Student: The target is a Fis family transcriptional regulator from Burkholderiaceae.

Target sequence: MLLPLPASSAREVSLANHLTFAACKRDGSAHLVNELIRLVYVTFYVQEAGYGETDLIVYSRAEAALERCLGRAESGGVWQIEPQDAGLFEEILRQADRQLERAPCHRLFEARERVERFARSSRQSPLPSLTPED

Starting minibinder: MNLKDYFSEKQRREALEELLQELIDVAEASGNPELADALRSLKEEAEDMDKDELGEWIIIASAWQWYFLVKGIDEITREDFLEFIKRYKERLAR

The two are predicted to dock like this:
């Protein structure tokens, strides 16, 4: 638990993350978008624990992009991340891959537990309050 | 973005059923039919879950998905999985 994940496990998690994002760029689903939301928040929590340097505005903008995606899905049934937002998720995926390589296992499990606690709470977001980009 | 604020009951049922089916498929491909059977039983229960139960089970199943990727689904024992199920069903009964 004090060491990073074995390389084979890290590769499986990375592949799953990248496949989820790839599906959401083209033809997602409620399940896949939910998994992408979880990815953003887990990556933020691992960074908050000391593993990562992605600008906080990237996480905030990715969250906003997912909110727009959910709004479109509610009205028209389309679960797709817009092309203009893809770069945000690519940056978060690169950070997540670095975390899988470098962060001790117990930090990854702790971040996952924080996402679970957030999901059971009444909070709307785990991210610090930032001014949204217009 | 909390699932509680954004997903309708229909969307939650679809998300949970899709997630469980993915776990079932991976369990079978990994040679763990007992795990696959347990997951099928849970997927059948989803048909009778209300919106709050669906939301809780999505959280639980998403946590299992990550755990299964890390540990290797072929190494999840039947006893490990039954303990997971028991623990979460006790939570839902509270």
């Amino acid at each position: 638990m004090l060491l990073p994940l074995p390389a084979s496990s890290a590769r499986e998690v990375s592949l799953a993350n990248h496949l989820t994002f790839a599906a959401c760029k083209r033809d997602g689903s409620a399940h896949l978008v939910n998994e992408l939301i979880r990815l953003v928040y887990v990556t933020f929590y691992v960074q908050e624990a000391g593993y990562g340097e992605t600008d906080l505005i990237v996480y905030s903008r990715a969250e906003a992009a997912l909110e727009r995606c959910l709004g479109r899905a509610e009205s028209g049934g389309v679960w797709q991340i817009e092309p203009q937002d893809a770069g945000l998720f690519e940056e978060i995926l690169r950070q997540a891959d670095r975390q899988l390589e470098r962060a001790p296992c117990h930090r990854l499990f702790e971040a996952r537990e924080r996402v679970e606690r957030f999901a059971r709470s009444s909070r709307q977001s785990p991210l610090p309050s930032l001014t949204p980009e217009d | 973005m909390n699932l509680k604020d954004y997903f309708s009951e229909k969307q939650r049922r679809e998300a949970l059923e899709e997630l469980l089916q993915e776990l079932i498929d991976v369990a079978e491909a990994s040679g763990n039919p007992e795990l696959a059977d347990a997951l099928r039983s849970l997927k059948e229960e989803a048909e009778d879950m209300d919106k709050d139960e669906l939301g809780e089970w999505i959280i639980i199943a998403s946590a299992w998905q990550w755990y299964f990727l890390v540990k290797g689904i072929d190494e999840i024992t039947r006893e490990d999985f039954l303990e997971f199920i028991k623990r979460y069903k006790e939570r839902l009964a509270r």

Tutor: Every structure and every effect on binding here comes from computation, not experiment.

Student: Would the starting design with M1->W, L3->E and F7->V be a stronger or a weaker candidate for binding?

Tutor: Much weaker, the prediction says, with no reliable placement on the target. In the starting design, binder M1 lies against target I37, E63, L66, E67 and L70, binder F7 against A30, N34, L70 and W79, and binder L3 grazes N34. Crowding the first site, shrinking the ring and adding a charge could each hurt. The starting design remains our template, the best so far.

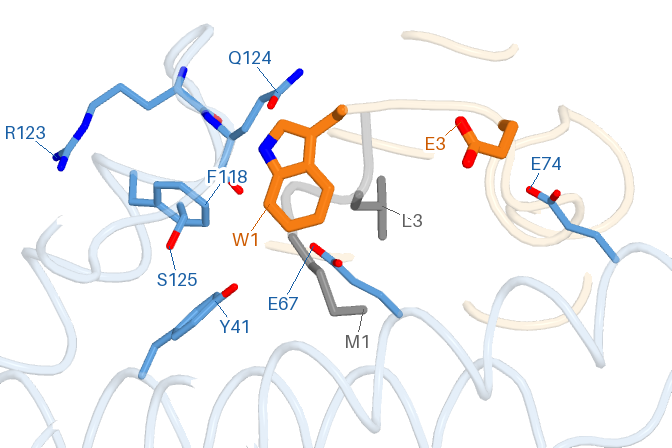
M1->W and L3->E near target Y41, E67 and F118, overlaid on the template's pose, with old side chains gray, new ones orange and target residues blue. In every panel, a dashed line is a polar contact in that particular model; the text goes by what most predictions agree on, which may be fewer bonds.

Student: After M1->W and I60->W, does the binder attach better?

Tutor: No, it is predicted to attach far less well, again without a dependable pose. Binder I60 only brushes target R120, whereas M1 also makes backbone hydrogen bonds to target Y41 and Q124. Both trials include M1->W, so I suspect the rigid ring fits poorly where flexible methionine sits, though it is never tried alone.

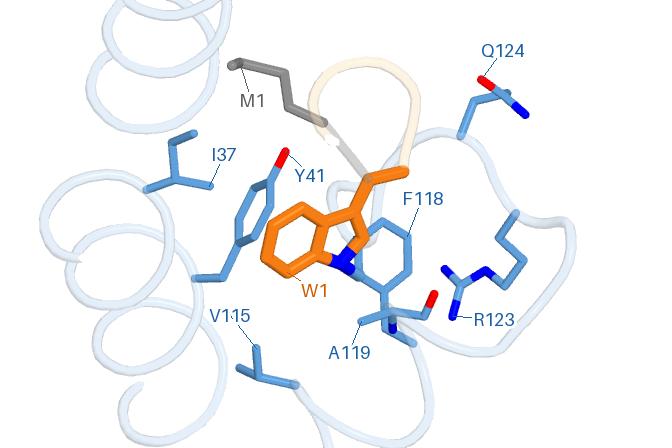
M1->W with target I37, Y41, F118 and Q124.

Student: Does Y88->F make the association less stable?

Tutor: Yes, much less stable in the prediction. Binder Y88, in helix 4, hardly reaches target R120, and phenylalanine makes no lasting contact. Elsewhere, binder F7 loses target N34 and binder W66 gains V13. These small shifts don't explain so large a drop.

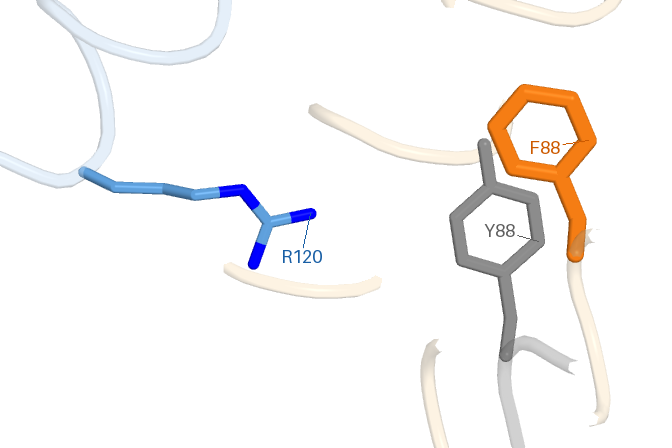
Y88->F beside target R120.

Student: Would E56->D make a stronger or a weaker candidate?

Tutor: Weaker, the modelling suggests. Binder E56, in helix 3, forms a salt bridge with target R120, which is missing here. Aspartate keeps the charge but is one carbon shorter, so it probably reaches the arginine less easily.

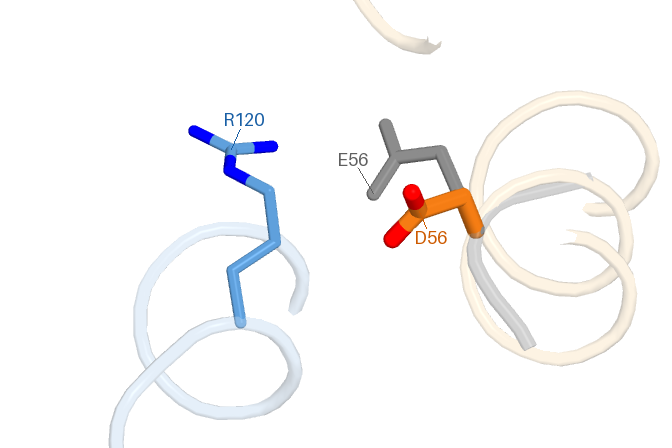
E56->D beside target R120.

Student: Does the binder attach better with I59->Y, V70->D and R91->D?

Tutor: No, predicted attachment is far poorer, and no trustworthy pose emerges. Binder I59 rests on target E116, A119 and R120, while V70 touches L5 and hydrogen-bonds through backbone to S9. Extra bulk at 59 or a charge against that leucine may outweigh any relief from removing binder R91's positive charge near target R120.

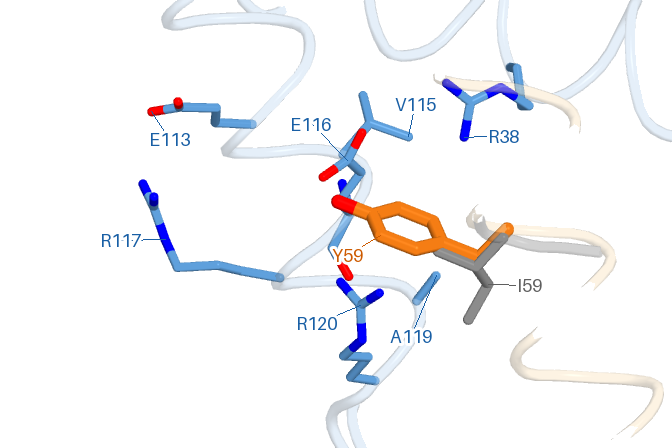
I59->Y near target E116, A119 and R120, overlaid on the template's pose.

Student: Do N2->T and E18->S destabilize the association?

Tutor: Yes, severely by the prediction, leaving the pose uncertain. Binder N2 hydrogen-bonds to the backbone of target F118, S121 and R123. Binder E18, in helix 1, hydrogen-bonds to S29 and leans on H31. The replacements are polar too, but may lack the reach for those bonds, and either could be responsible.

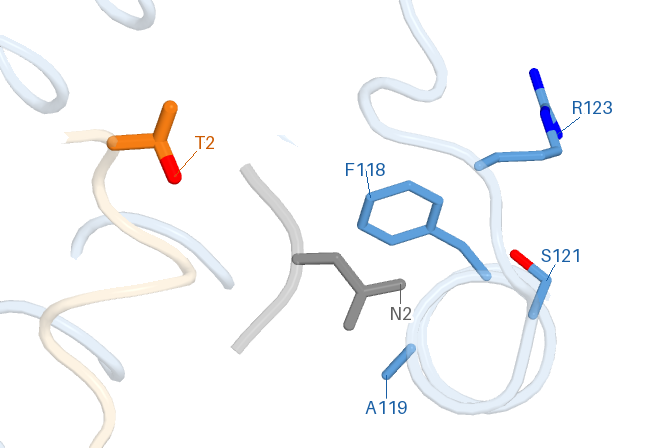
N2->T near target F118, S121 and R123, overlaid on the template's pose.

Student: Would the Y6->R variant be a stronger or a weaker binder?

Tutor: Stronger, according to the prediction. Binder Y6, in the N-terminal loop, simply rests on target L70. Arginine keeps that contact and adds salt bridges to target E67 and E74, so a long greasy stem with a positive tip seems well suited to a leucine flanked by acids. Binder L3 also gains target I37 and F118, while N2 lets go of F118. This becomes the template.

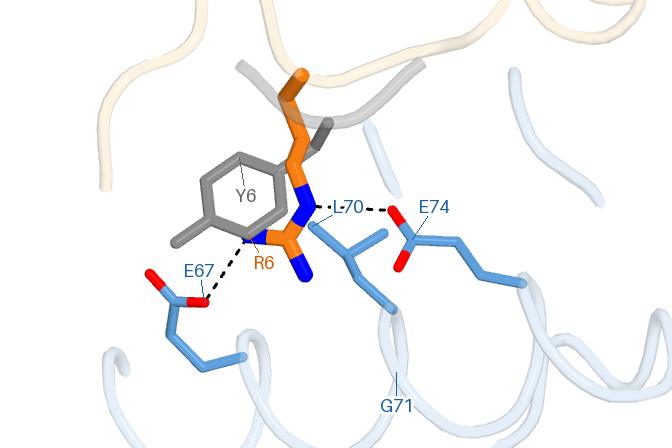
Y6->R with target E67, L70, G71 and E74.

Student: After L69->I, does it attach better than before?

Tutor: No, it is expected to attach less well. Binder L69, in helix 3, skims target S9, E12, V13 and A16, and isoleucine actually settles against E12 and V13. The contacts don't account for the decline, though a side chain that branches close to the backbone may suit the helix less.

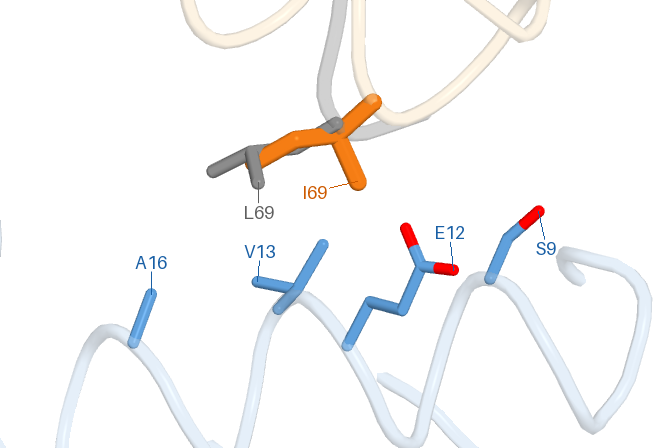
L69->I with target S9, E12, V13 and A16.

Student: Do L19->E and W66->I make the association less stable?

Tutor: Yes, computed stability falls, and the binder sits differently. Binder L19 lies on target H31, a contact that glutamate gives up. Binder W66 covers target V13, F109 and R112, whereas isoleucine meets C105, L108 and F109. Losing either the leucine or the broad ring could have unsettled the pose.

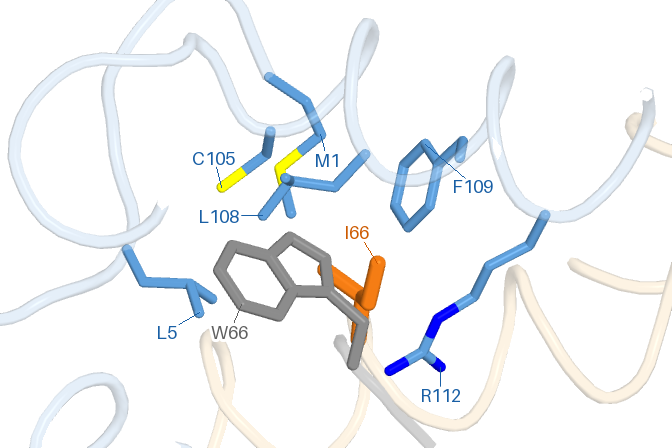
W66->I near target C105, L108 and F109, with the old binder overlaid on the new pose.

Student: Would E56->D with W66->F be a stronger or a weaker candidate?

Tutor: Neither; the prediction is about equivalent, so the template stays. Phenylalanine keeps target V13, F109 and R112 and adds L108, suggesting that a smaller aromatic ring can serve. Binder D56 does bridge to target R120 this time, so aspartate can reach it in some settings. Binder R91 also gains a salt bridge with target E116.

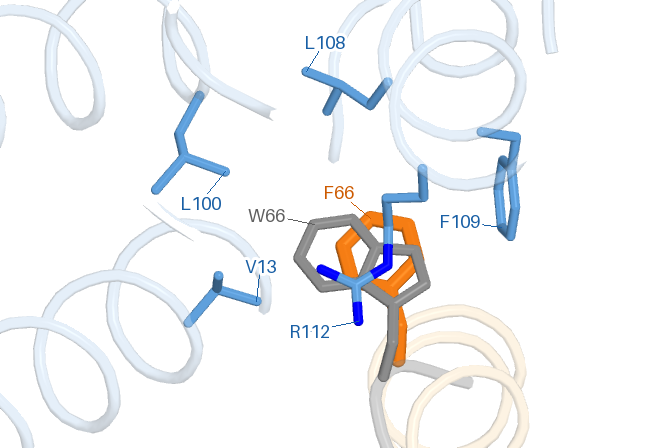
W66->F with target V13, L108, F109 and R112.

Student: With Q11->E and I58->V, does the binder attach better?

Tutor: No, less well in the model. Binder Q11, in helix 1, lies against target W79. Glutamate does too, but brings a negative charge close to target E74, and that repulsion is a plausible cause. Binder position 58 just grazes target N34 either way, although its mutation can't be ruled out.

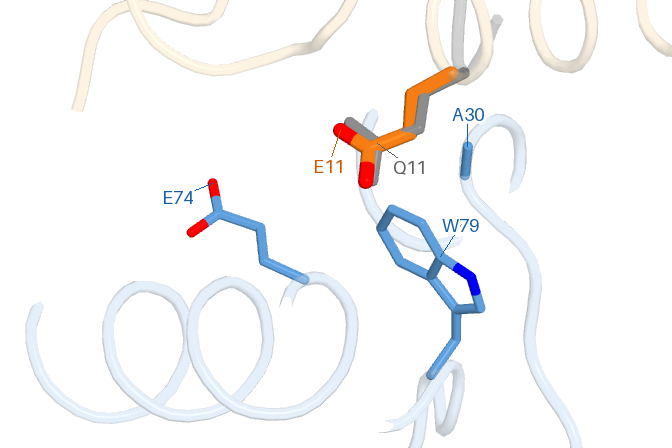
Q11->E with target A30, E74 and W79.

Student: Do Q11->I, E22->S and W66->M lower the stability of the association?

Tutor: Yes, it is predicted to be less stable. Binder I11 loses target W79 and only brushes A30. Serine at 22 gives up the glutamate's hydrogen bond and packing with target H31. Methionine at 66 keeps target F109 and R112 but trades V13 for L5. Any of these could contribute.

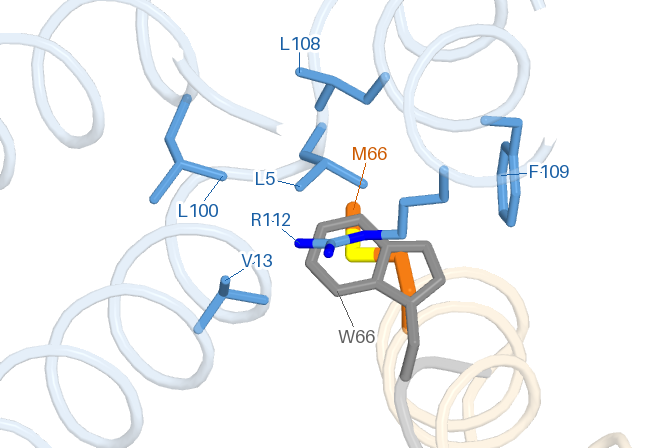
W66->M with target L5, V13, F109 and R112.

Student: Would L3->I, I60->T and S62->R give a stronger or a weaker candidate?

Tutor: A much weaker one, as computed. Binder position 3 keeps target I37, F118 and A119 and adds Y41, while 60 stays out of contact. Binder S62 hydrogen-bonds to target E35 and touches R38. Arginine there bridges to E35 and E116, but puts its positive charge beside R38. Helix 1 also loses hydrogen bonds to target S29 and H31, so the new bridges may come at the cost of fit elsewhere.

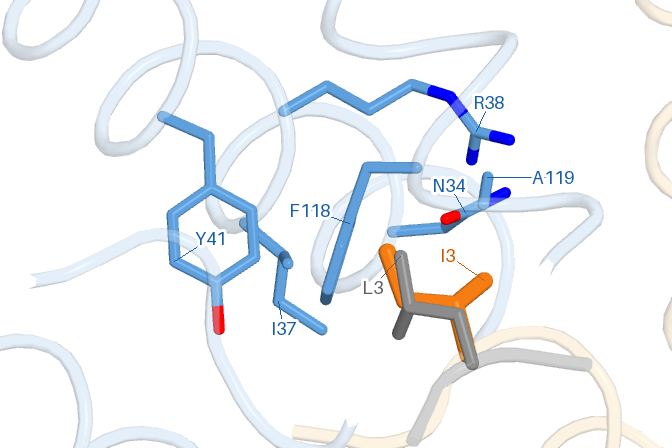
L3->I with target I37, Y41, F118 and A119.

Student: Does it attach better after S62->D and V70->Y?

Tutor: No, far less well by the prediction. Binder D62 bridges to target R38 and R112, but loses the hydrogen bond to E35 and sits near negative E116. With such mixed surroundings, either charge at 62 finds a repelling neighbor, which may favor neutral serine. Binder Y70 spreads over target M1, L5, C105 and F109 but loses the backbone bond to S9, so it may share the blame.

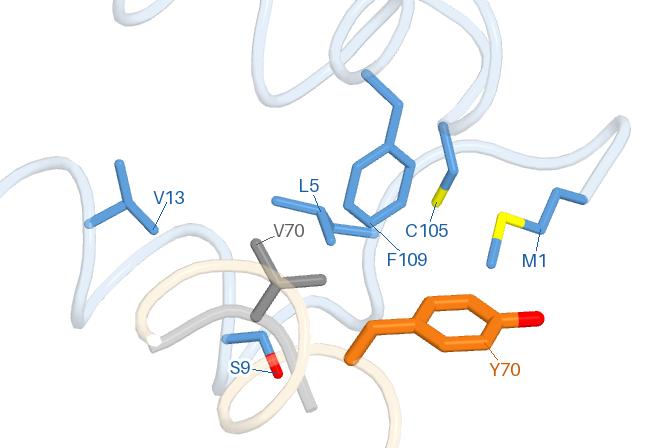
V70->Y with target M1, L5, S9, C105 and F109.

Student: Do K4->F and A63->E make the association less stable?

Tutor: No, it is predicted to become more stable. Binder K4 lies against target R120 and S121, whereas phenylalanine nestles among N34, I37, R38, Y41, V115, F118 and A119, a largely hydrophobic pocket suited to a ring. The loop rearranges, with binder M1 giving up I37 and Y41. Binder A63 hardly meets target E116, while glutamate bridges to R38 and R112. Either mutation could supply the gain, and both enter the template.

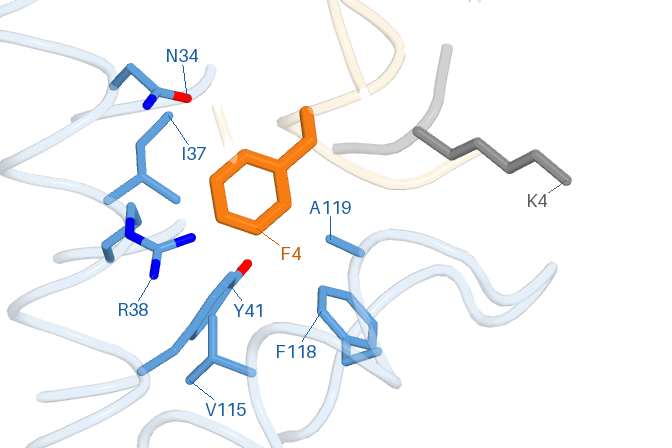
K4->F among target I37, Y41, V115 and F118, with the old binder overlaid on the new pose.

Student: Would F7->L, Q11->I and L69->I make it a stronger or a weaker candidate?

Tutor: Weaker, the computation suggests. Binder F7 spans target A30, N34, I37, L70 and W79, and leucine keeps only L70. Binder I11 retains target W79 and adds E74, while I69 adds E12 to V13. The lost aromatic coverage looks costly, but L69->I already lowers the prediction by itself.

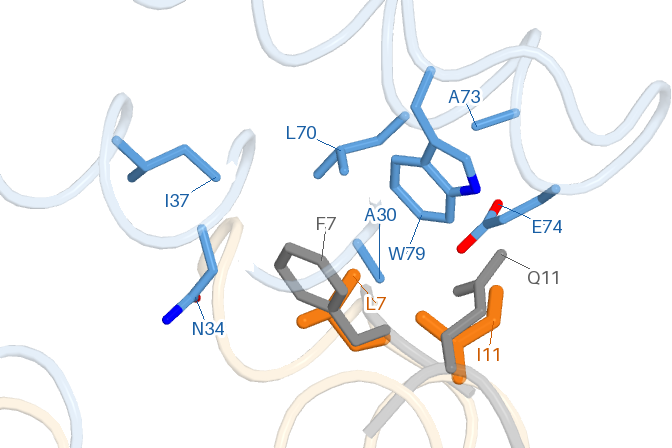
F7->L and Q11->I with target A30, N34, I37, L70, E74 and W79.

Student: After A15->I and W66->F, does the binder attach better?

Tutor: No, about as before in the prediction, so the template is unchanged. Binder I15 keeps alanine's contacts with target A30 and H31 and extends to N34. Binder F66 holds target V13, F109 and R112 but drops L108. Binder E18 also loses its hydrogen bond to target S29, so gains and losses may cancel.

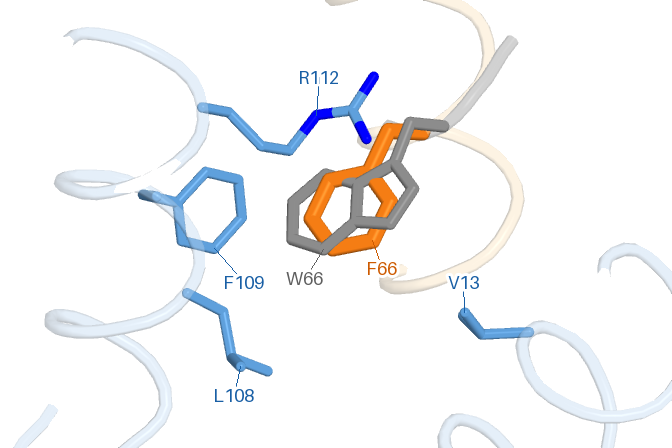
W66->F with target V13, L108, F109 and R112.

Student: Does D5->K make the association less stable?

Tutor: No, predicted stability is about the same. Binder D5, in the loop, scarcely reaches target A119, and lysine hydrogen-bonds to the backbone of S121. The position seems to tolerate either charge, and the template keeps aspartate.

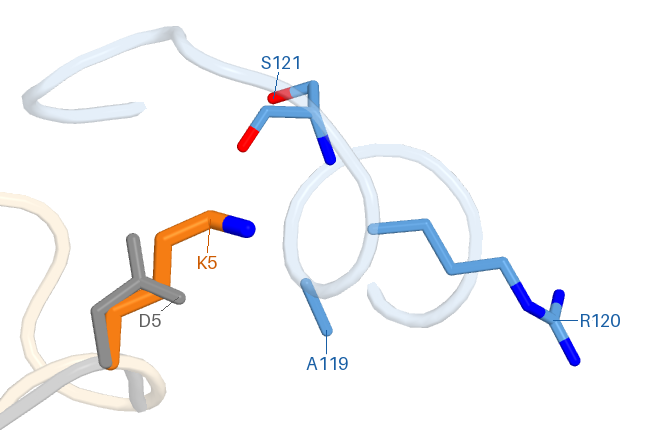
D5->K with target A119, R120 and S121.

Student: Would A15->I, W57->M and W66->F together give a stronger or a weaker candidate?

Tutor: Stronger, as predicted, and all three are carried forward. Binder I15 again adds target N34, and F66 lies on V13, F109 and R112. That pair alone is roughly neutral, so W57->M makes the difference in this background. Yet neither residue at 57 holds a contact with the target. An effect on the binder's own packing is possible, but the contacts don't settle it.

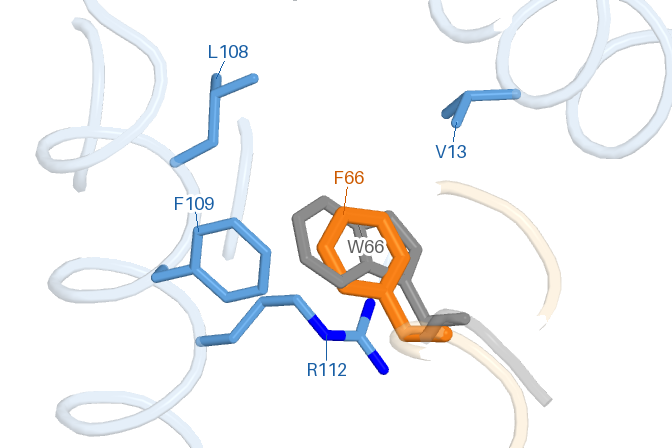
W66->F beside target V13, L108, F109 and R112.

Student: Which design is best overall?

Tutor: That last one, carrying K4->F, Y6->R, A15->I, W57->M, A63->E and W66->F. It is predicted to bind far better than the start, with a confidently modelled interface.

Final sequence: MNLFDRFSEKQRREILEELLQELIDVAEASGNPELADALRSLKEEAEDMDKDELGEMIIIASEWQFYFLVKGIDEITREDFLEFIKRYKERLAR

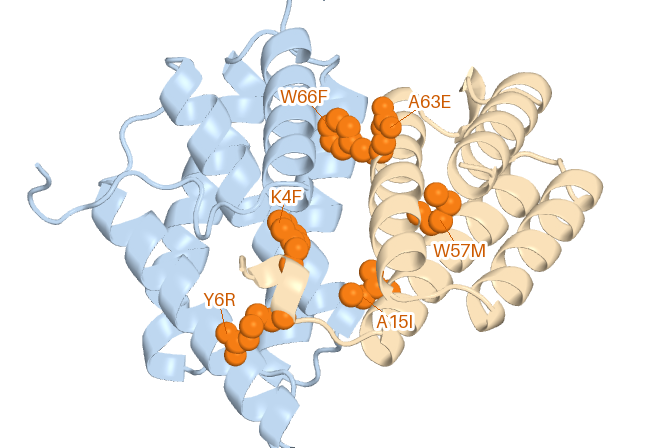
The whole final complex, with the target pale blue, the binder pale orange and side chains that differ from the start as orange spheres.

Student: So what does this target want from a binder?

Tutor: In the binder's N-terminal loop, the predictions favor an aromatic ring at 4 for the pocket around target I37, Y41, V115 and F118, and another at 7 between A30, L70 and W79. They favor arginine at 6, lying over target L70 and pairing with E67 and E74, and keeping N2 to bond with the target's backbone.

In helix 1, they favor neutral Q11 against target W79, hydrophobic residues at 15 and 19 against H31, and E22 to hydrogen-bond with it. In helix 3, they favor glutamate at 56 for target R120, isoleucine at 59, serine at 62, an aromatic at 66 over V13, F109 and R112, leucine at 69 and valine at 70. Binder E63 is less certain, since in the final model it lacks its salt bridges and sits near target E116.

They argue against tryptophan at 1, smaller residues at 7, an acid at 11 and either charge at 62, though all of these come from combined mutations. They also favor keeping L69 over isoleucine, and Y88 and M57, two binder residues that seem to matter with little or no contact with the target.